The surface that the binder covered was mostly helical: a long helix near the target's N-terminus, a shorter helix after it, and the edges of neighboring strands. The target was a nuclear transport factor 2 family protein from Nocardioides, and the binder was a nanobody.

Target sequence: MEDHRSDIAALESLRWGALLDGDTAALEQLMHDDLAYTHSNGLVDTRTEFLTRLTSGQLRYADIETSDQSIRIHADTTVVTGHAVLTTGSTESRLITPIRYTAVWARTSDGWRHVAWHSSPATV

Starting binder sequence: QVQLVESGGGLVQPGGRLRLSCAASGFTSSNYTMQWYRQSPGTERELVAAIYSLNGGTDYGDSVKGRFTISRDNAKTTVYLEMNSLKPEDTATYYCSAIEKPSKYWGRGTQVTVSS

This is the structural model for those sequences.
């Protein structure tokens, strides 16, 4: 059995890096066309809607800190959970949001694709 | 196009040390993950070490933890594998691998032989 855990860890790191860089071309390649992206405020985006928020400047990631990552492979589905502290917005209007998240990757004929995201604000 | 070239393999005695290098070129961004794999005859290729793009996080295969160290040269697209306390069981072809924008790339490999 091949160990796909390291591939998913790499893809998660690439996804975070692409968010920081605003690299929508990379994100589109990582994301399944059936993606449901639930933000910590409950807003749900399709892949196209999420990428449009980045290209329009409505959403901008200034910093991302991650911790407590867990990768659980179940056949053609991999579930990633963890903690992150997201810094979004402009230099003059920063918003810092600690979250707990679940990211789901699906194996397709062309490799693993990010198919679902759900986060909640982290509380005490 | 991404190209990966390994170097530094060779013959070493048990307990010795060796440093592998992987020179990478052709990436379109700084957002990529580098890995070392190895394969002995008759076995499947196994992960040895990985160094991730975000925050320089690393992972190691269980059989090499504490003996091998992966590192990256921030000024160049070069990744290293420092191998200490080498054992005959470490004899294998070592492959550099990279992941960028979900594509995975492989080098041609370099032979490491641990024998007295």
């Amino acid at each position: 059995m091949e160990d796909h855990r390291s591939d998913i860890a790499a893809l998660e790191s690439l996804r975070w890096g692409a968010l920081l860089d605003g690299d929508t071309a990379a994100l589109e390649q990582l994301m399944h066309d059936d993606l449901a992206y639930t933000h910590s405020n409950g807003l749900v985006d399709t892949r196209t809607e999420f990428l449009t928020r980045l290209t329009s400047g409505q959403l901008r990631y200034a910093d991302i800190e991650t911790s407590d990552q867990s990768i659980r492979i179940h056949a053609d589905t991999t579930v990633v959970t963890g903690h992150a502290v997201l810094t979004t917005g402009s230099t003059e209007s920063r918003l810092i949001t600690p979250i707990r998240y679940t990211a789901v990757w699906a194996r397709t004929s062309d490799g693993w694709r990010h198919v679902a995201w759900h986060s909640s604000p982290a509380t005490v | 196009q991404v190209q990966l070239v390994e170097s530094g393999g060779g013959l070493v005695q048990p307990g010795g040390r060796l440093r592998l290098s992987c020179a990478a070129s052709g990436f379109t961004s700084s957002n990529y993950t580098m890995q070392w794999y190895r394969q002995s005859p008759g076995t499947e290729r196994e992960l040895v070490a990985a160094i991730y793009s975000l925050n320089g996080g690393t992972d190691y295969g269980d059989s090499v933890k504490g003996r091998f160290t992966i590192s990256r040269d921030n000024a160049k697209t070069t990744v290293y594998l420092e191998m200490n306390s080498l054992k005959p069981e470490d004899t294998a072809t070592y492959y550099c691998s990279a992941i960028e924008k979900p594509s995975k790339y492989w080098g041609r490999g370099t032979q490491v032989t641990v024998s007295s």

Numbering runs sequentially along each chain, without an antibody scheme. All structures and outcomes here were computed, and none was checked by experiment.

In the starting model, the binder's CDR1 loop lay over target A10, L14 and G17, and its CDR2 over A9, A10, S13 and W16. CDR3 stretched from target D7 and L14 to A26, Q29 and L30. Binder D59 and K104 formed salt bridges with target R5 and D7, respectively. Each trial edited the binder and was compared with the current lead, the best design up to that point.

Trial 1 made T33->F in CDR1, and the takeaway was a large drop in predicted binding. The small threonine had rested against target A10, whereas with phenylalanine the binder could not be placed reliably on the target. Alanine lets a partner come close to a helix, so there was probably too little room for a ring.

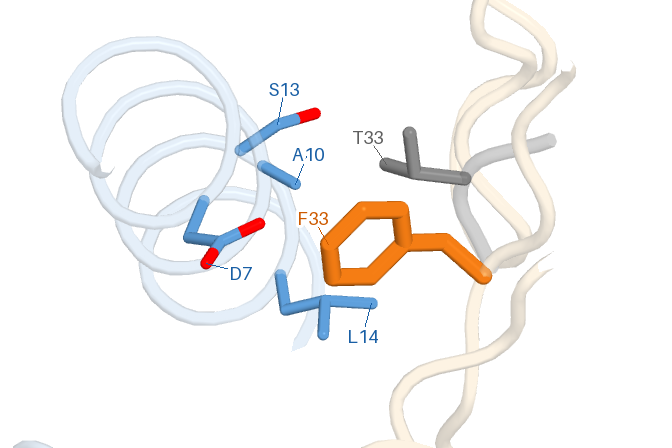
T33->F is shown near target D7, A10, S13 and L14, with the old side chain gray, the new one orange and target residues blue, as in all the close-ups. The close-ups each come from a single predicted structure, whose polar contacts are dashed; the text counts only contacts that most of the models share.

As for trial 2, which combined L54->F in CDR2 with P102->A in CDR3, the binder ended up with far better predicted binding. F54 kept leucine's backbone hydrogen bond to target S13 and its contacts with S13 and W16, while also reaching I64 and T66. A102 only grazed target Q29 and L30, where proline had sat snugly, and binder I99 gained contact with target A10. The ring's reach across a largely nonpolar patch was a plausible cause, but this trial could not separate the edits. Both were carried into the new lead.

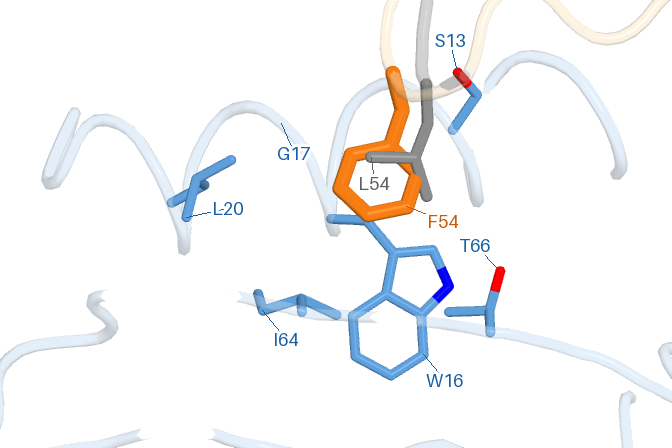
L54->F is shown with target S13, W16, G17, L20, I64 and T66.

Trial 3 tested F54->M, which came out as probably a looser binder than the current lead. Methionine retained the backbone hydrogen bond and the contact with target W16, but lost I64, T66 and the close fit against S13. Smaller gains and losses appeared elsewhere. A flexible nonpolar chain apparently could not cover this patch as a broad ring did.

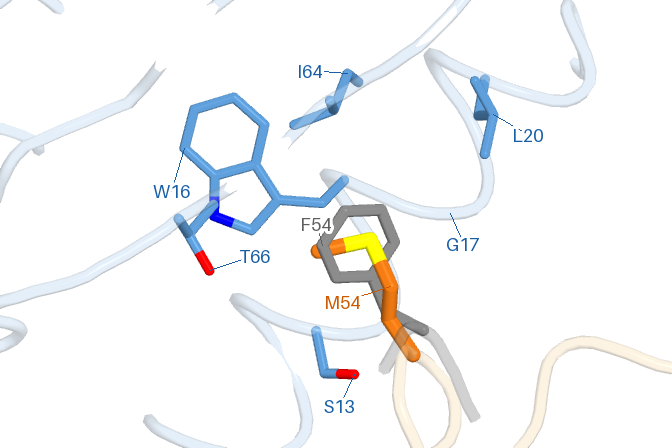
F54->M is shown with target S13, W16, G17, L20, I64 and T66.

The trial 4 variant, with Y32->A and T33->Y in CDR1, was expected to bind much less tightly than the current lead. Y32 had only brushed target L14 and T33 had lain against A10, but the edited binder had no dependable position on the target. Crowding by a ring at 33 would agree with trial 1, although the loss of Y32 may also have contributed.

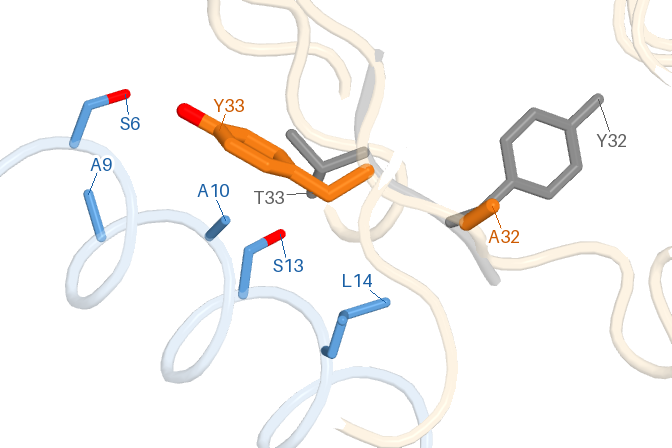
T33->Y and Y32->A are shown near target S6, A9, A10, S13 and L14.

For E100->V in CDR3, the takeaway from trial 5 was that predicted binding held steady. Glutamate and valine both just skimmed target L14. A nonpolar side chain generally helps only when it is buried against something, and this one probably stayed too peripheral. The lead kept E100.

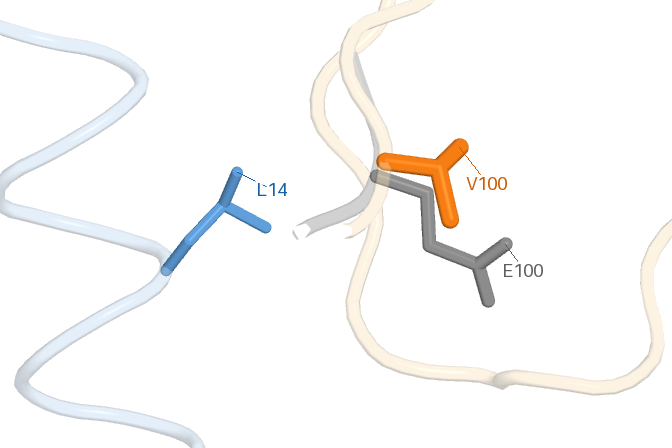
E100->V is shown beside target L14.

With F54->Q in trial 6, the binder ended up binding worse in the prediction. Glutamine preserved the interactions with target S13 and W16 but lost I64 and T66, and binder I99 lost target A10. Methionine had given up these contacts too, suggesting that the ring's coverage mattered whether its replacement was polar or not.

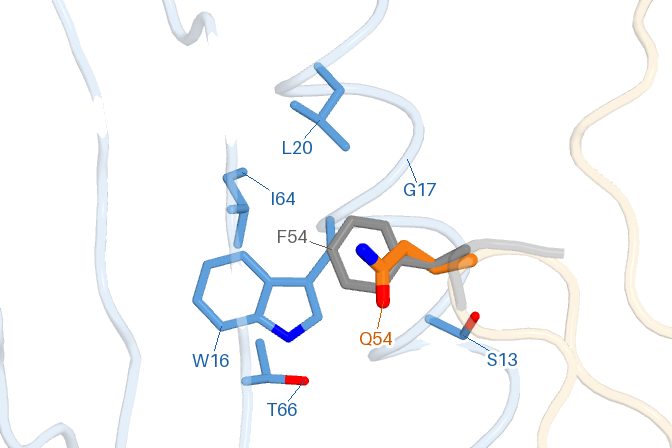
F54->Q is shown with target S13, W16, G17, L20, I64 and T66.

Trial 7 paired T33->V with K101->F in CDR3, and the result was probably a looser binder than the current lead. V33 added target L14 to the existing contact with A10, while F101 met the same A26 and Q29 as lysine had. Binder F54 gained target G17, and binder I99 lost target D7. These mixed changes did not reveal which edit was costly, and neither was kept.

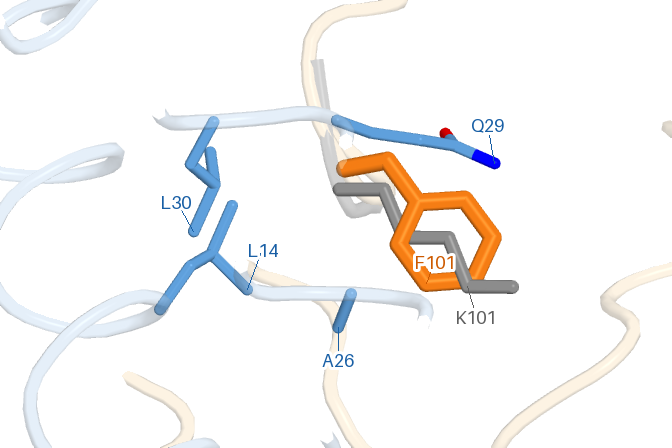
K101->F is shown with target L14, A26, Q29 and L30.

The Q35->L variant of trial 8 was expected to bind as well as the current lead. Glutamine, at the end of CDR1, had formed a hydrogen bond with target S6, which leucine merely grazed. That bond seemed to be worth little, as can happen when water offers an equally good partner. Q35 stayed.

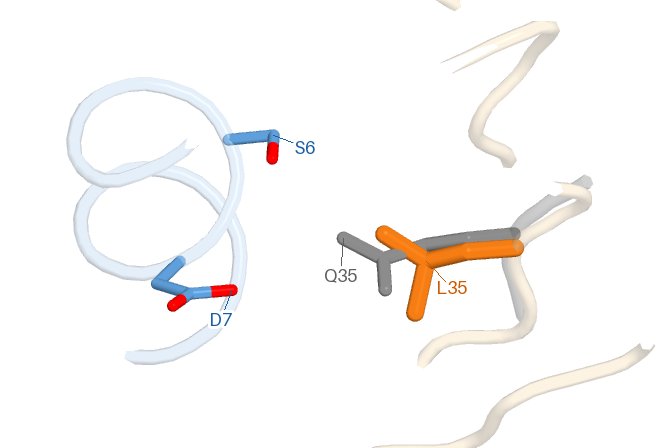
Q35->L is shown with target S6 and D7.

Trial 9 made N55->D in CDR2, and predicted binding was essentially unchanged. Asparagine had lightly touched target T66, whereas aspartate had no consistent partner, and neighboring binder F54 gained target G17. The new charge could presumably remain in water at little cost. The edit was not adopted.

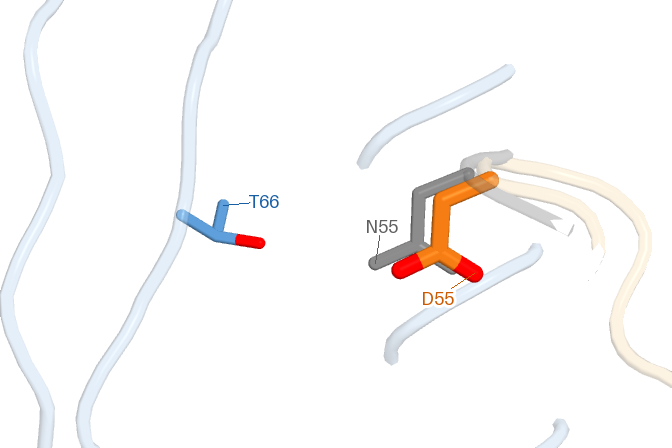
N55->D is shown near target T66.

As for N31->I in CDR1 together with K101->F, trial 10 left the binder with far worse predicted binding. N31 had made a hydrogen bond to the backbone of target L14 and nestled against L14 and G17, while K101 had met A26 and Q29. The variant yielded no trustworthy complex. Because F101 had still allowed one in trial 7, suspicion fell on isoleucine, whose side chain cannot form that bond, but N31->I was never tested alone.

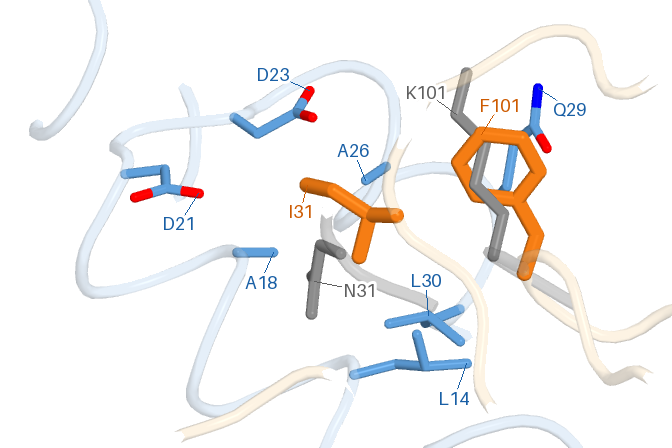
K101->F and N31->I are shown near target L14, A18, D21, D23, A26, Q29 and L30.

Trial 11 tried K101->R, which was probably indistinguishable from the current lead in binding. Arginine kept the contacts with target A26 and Q29, added A25 and formed a salt bridge with D23. Exposed salt bridges often barely repay the cost of shedding water and fixing a long side chain in place, which may explain the lack of gain. K101 was retained.

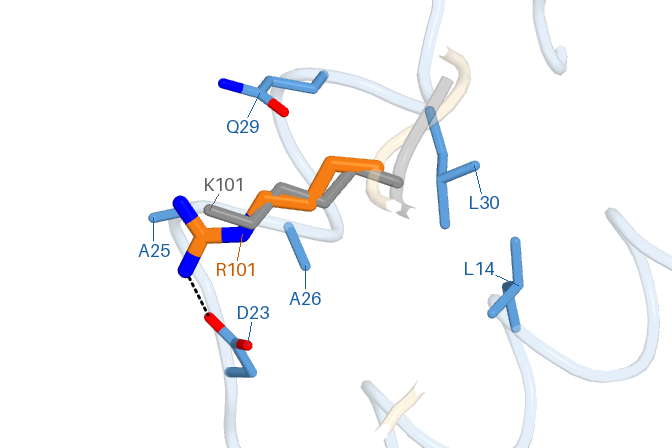
K101->R is shown with target L14, D23, A25, A26, Q29 and L30.

The Y32->L variant in trial 12 was expected to bind less tightly than the current lead. Both side chains only brushed target L14, so their direct contacts did not explain the result. Binder I99 did lose target A10, hinting that tyrosine helped hold the neighboring loops in position.

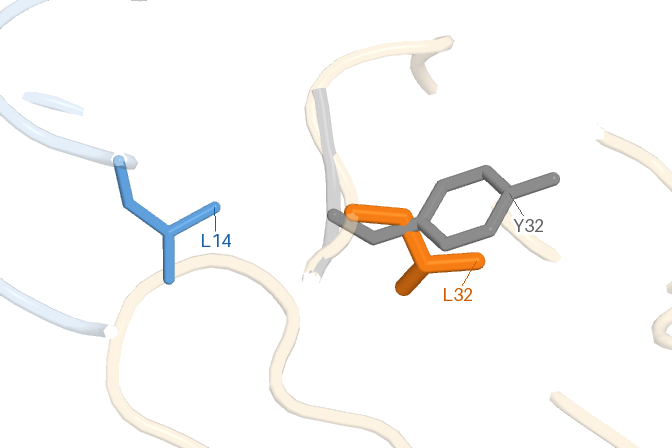
Y32->L is shown beside target L14.

The takeaway for I99->W in CDR3, tested in trial 13, was that predicted binding improved. Isoleucine had lain against target D7, A10 and L14, and tryptophan kept these while adding L11. Its broad ring probably covered this largely nonpolar side of the helix more fully. Binder F54 gained target G17 and binder A102 gained Q29. The improvement came even though binder Y52 lost target A10 and F54 lost both its hydrogen bond and its close contact with S13. This design became the current lead.

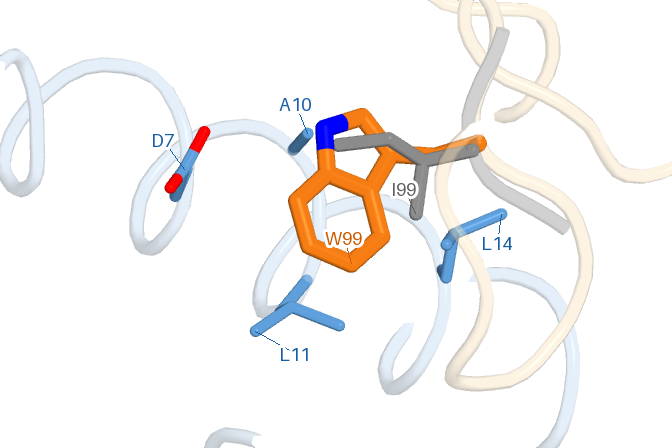
I99->W is shown with target D7, A10, L11 and L14.

With N31->D in trial 14, the binder ended up with weaker predicted binding. Aspartate still touched target G17, but lost the contact with L14 and the hydrogen bond to its backbone, and sat close to the negatively charged target D21. Farther away, binder E44 lost a hydrogen bond to the backbone of target M1. Although aspartate resembles asparagine in shape, its side chain normally cannot donate a hydrogen bond. That deficit and charge repulsion probably both hurt.

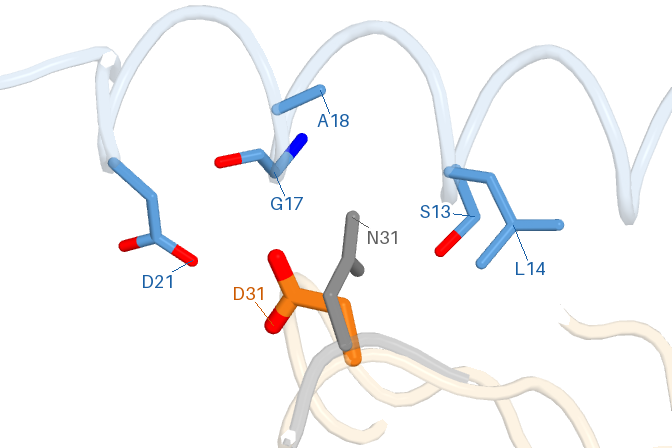
N31->D is shown with target S13, L14, G17, A18 and D21.

Trial 15 made T33->V alone, giving a binder that was probably tighter than the current lead. Valine held on to target A10 and added L14. It is about threonine's size, with a methyl in place of the hydroxyl, so it likely suited these nonpolar neighbors without crowding them. This pointed toward K101->F as the liability in trial 7, although that earlier design also lacked W99. V33 joined the lead.

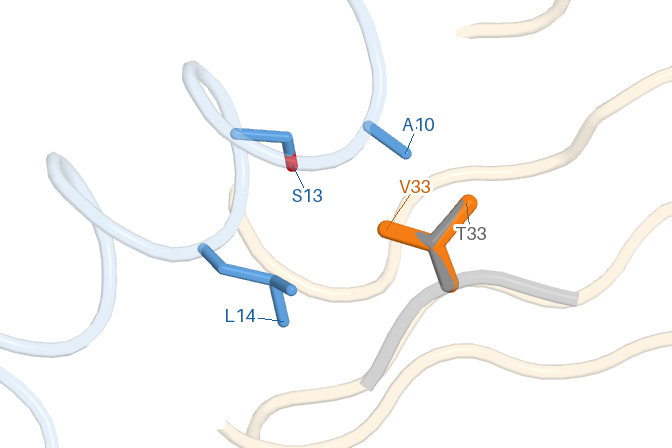
T33->V is shown with target A10, S13 and L14.

The V33->D variant of trial 16 was expected to bind less tightly than the current lead. Aspartate kept target A10 and L14 and even added a hydrogen bond to S13. However, binder N31 lost its hold on target L14 and bonded to D21 instead, while binder F54 traded target L20 for S13 and binder Y52 regained A10. Burying a charge among nonpolar groups, and disturbing N31, probably cost more than the new contacts returned.

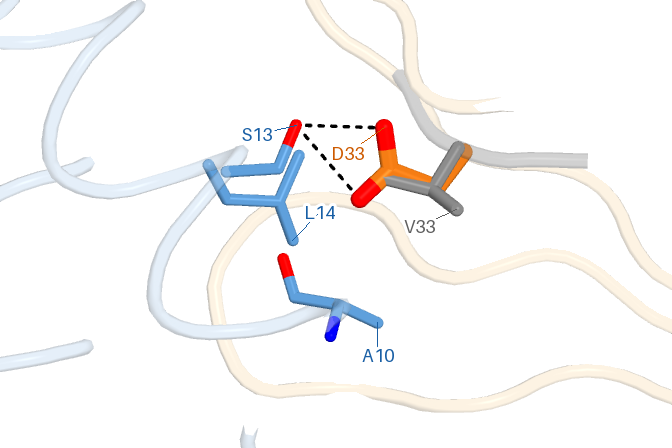
V33->D is shown with target A10, S13 and L14.

For Q35->A in trial 17, the takeaway was that predicted binding held steady. In this lead, glutamine only skimmed target S6 and A10, and alanine made no lasting contact. Together with trial 8, this suggested that position 35 contributed little. The lead was unchanged.

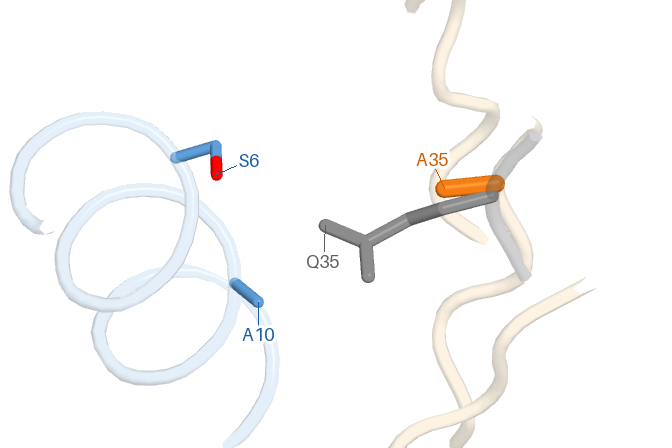
Q35->A is shown near target S6 and A10.

As for Y52->K in CDR2, trial 18 left the binder with poorer predicted binding. Tyrosine had lain across target A9 and S13, whereas lysine met only S13. A slender, charged chain was probably a poor substitute for a flat ring over these small residues.

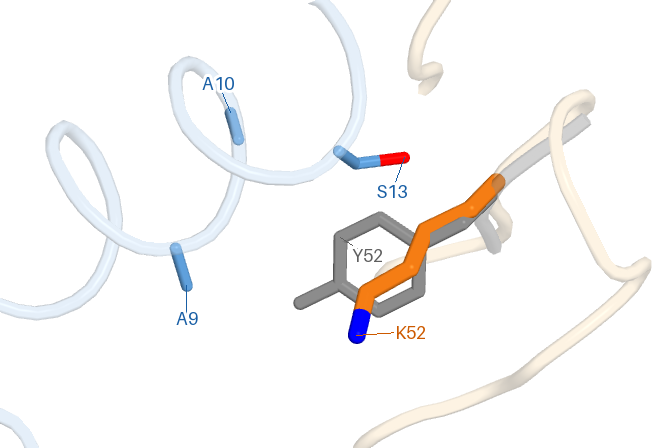
Y52->K is shown with target A9, A10 and S13.

Trial 19 tested Y52->L, which was probably looser in binding than the current lead. Leucine likewise kept target S13 and lost A9. Since an uncharged replacement lost the same contact as lysine, the likelier explanation for both was the missing reach and shape of the ring.

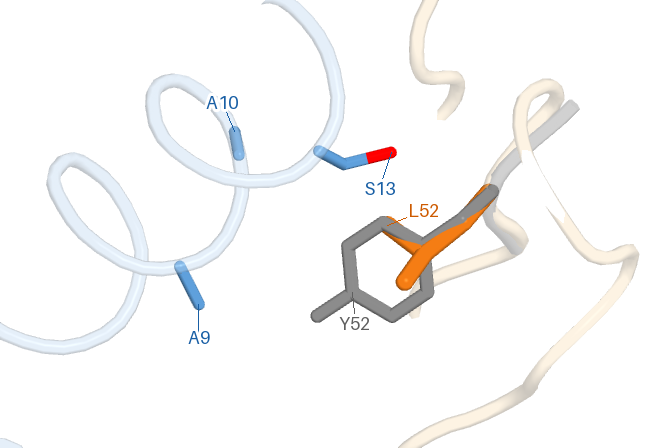
Y52->L is shown with target A9, A10 and S13.

The best design overall was the one from trial 15, carrying T33->V, L54->F, I99->W and P102->A. It was predicted to bind far better than the starting nanobody, with a confidently modelled interface.

Final binder sequence: QVQLVESGGGLVQPGGRLRLSCAASGFTSSNYVMQWYRQSPGTERELVAAIYSFNGGTDYGDSVKGRFTISRDNAKTTVYLEMNSLKPEDTATYYCSAWEKASKYWGRGTQVTVSS

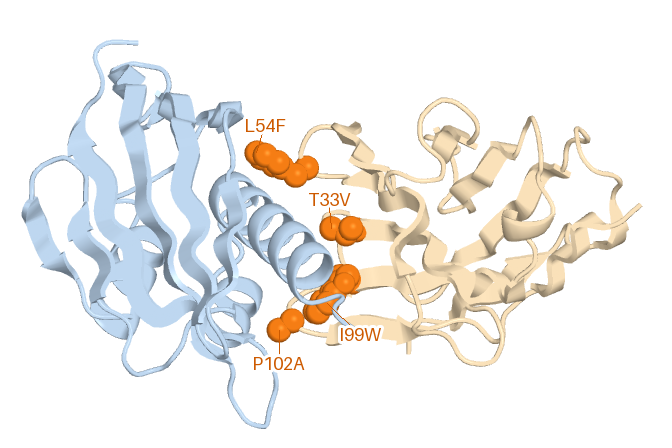
The whole final complex is shown with the target pale blue, the binder pale orange and the side chains that differ from the start as orange spheres.

Against this target, the predictions favored aromatic rings at three binder positions: W99 over target D7, A10, L11 and L14; F54 over W16, G17, L20, I64 and T66; and Y52 over A9 and S13. Close to target A10 and L14, they favored a small nonpolar valine at binder position 33. At 31 they favored asparagine, a neutral hydrogen-bond donor for the backbone of target L14, and at 32 tyrosine, perhaps for loop support. Around this core, binder K104 paired with target D7, and binder Y37, E44 and L47 met target S6 or M1, though no edit tested their worth.

The predictions tolerated the edits tried at binder positions 35, 55 and 100, and either lysine or arginine at 101. They disfavored rings or a negative charge at 33, a negative charge at 31 near target D21, nonaromatic replacements at 52 and 54 and, less certainly, phenylalanine at 101. Overall, they rewarded well-fitted nonpolar coverage of the long helix and its neighboring strands more than added hydrogen bonds or salt bridges.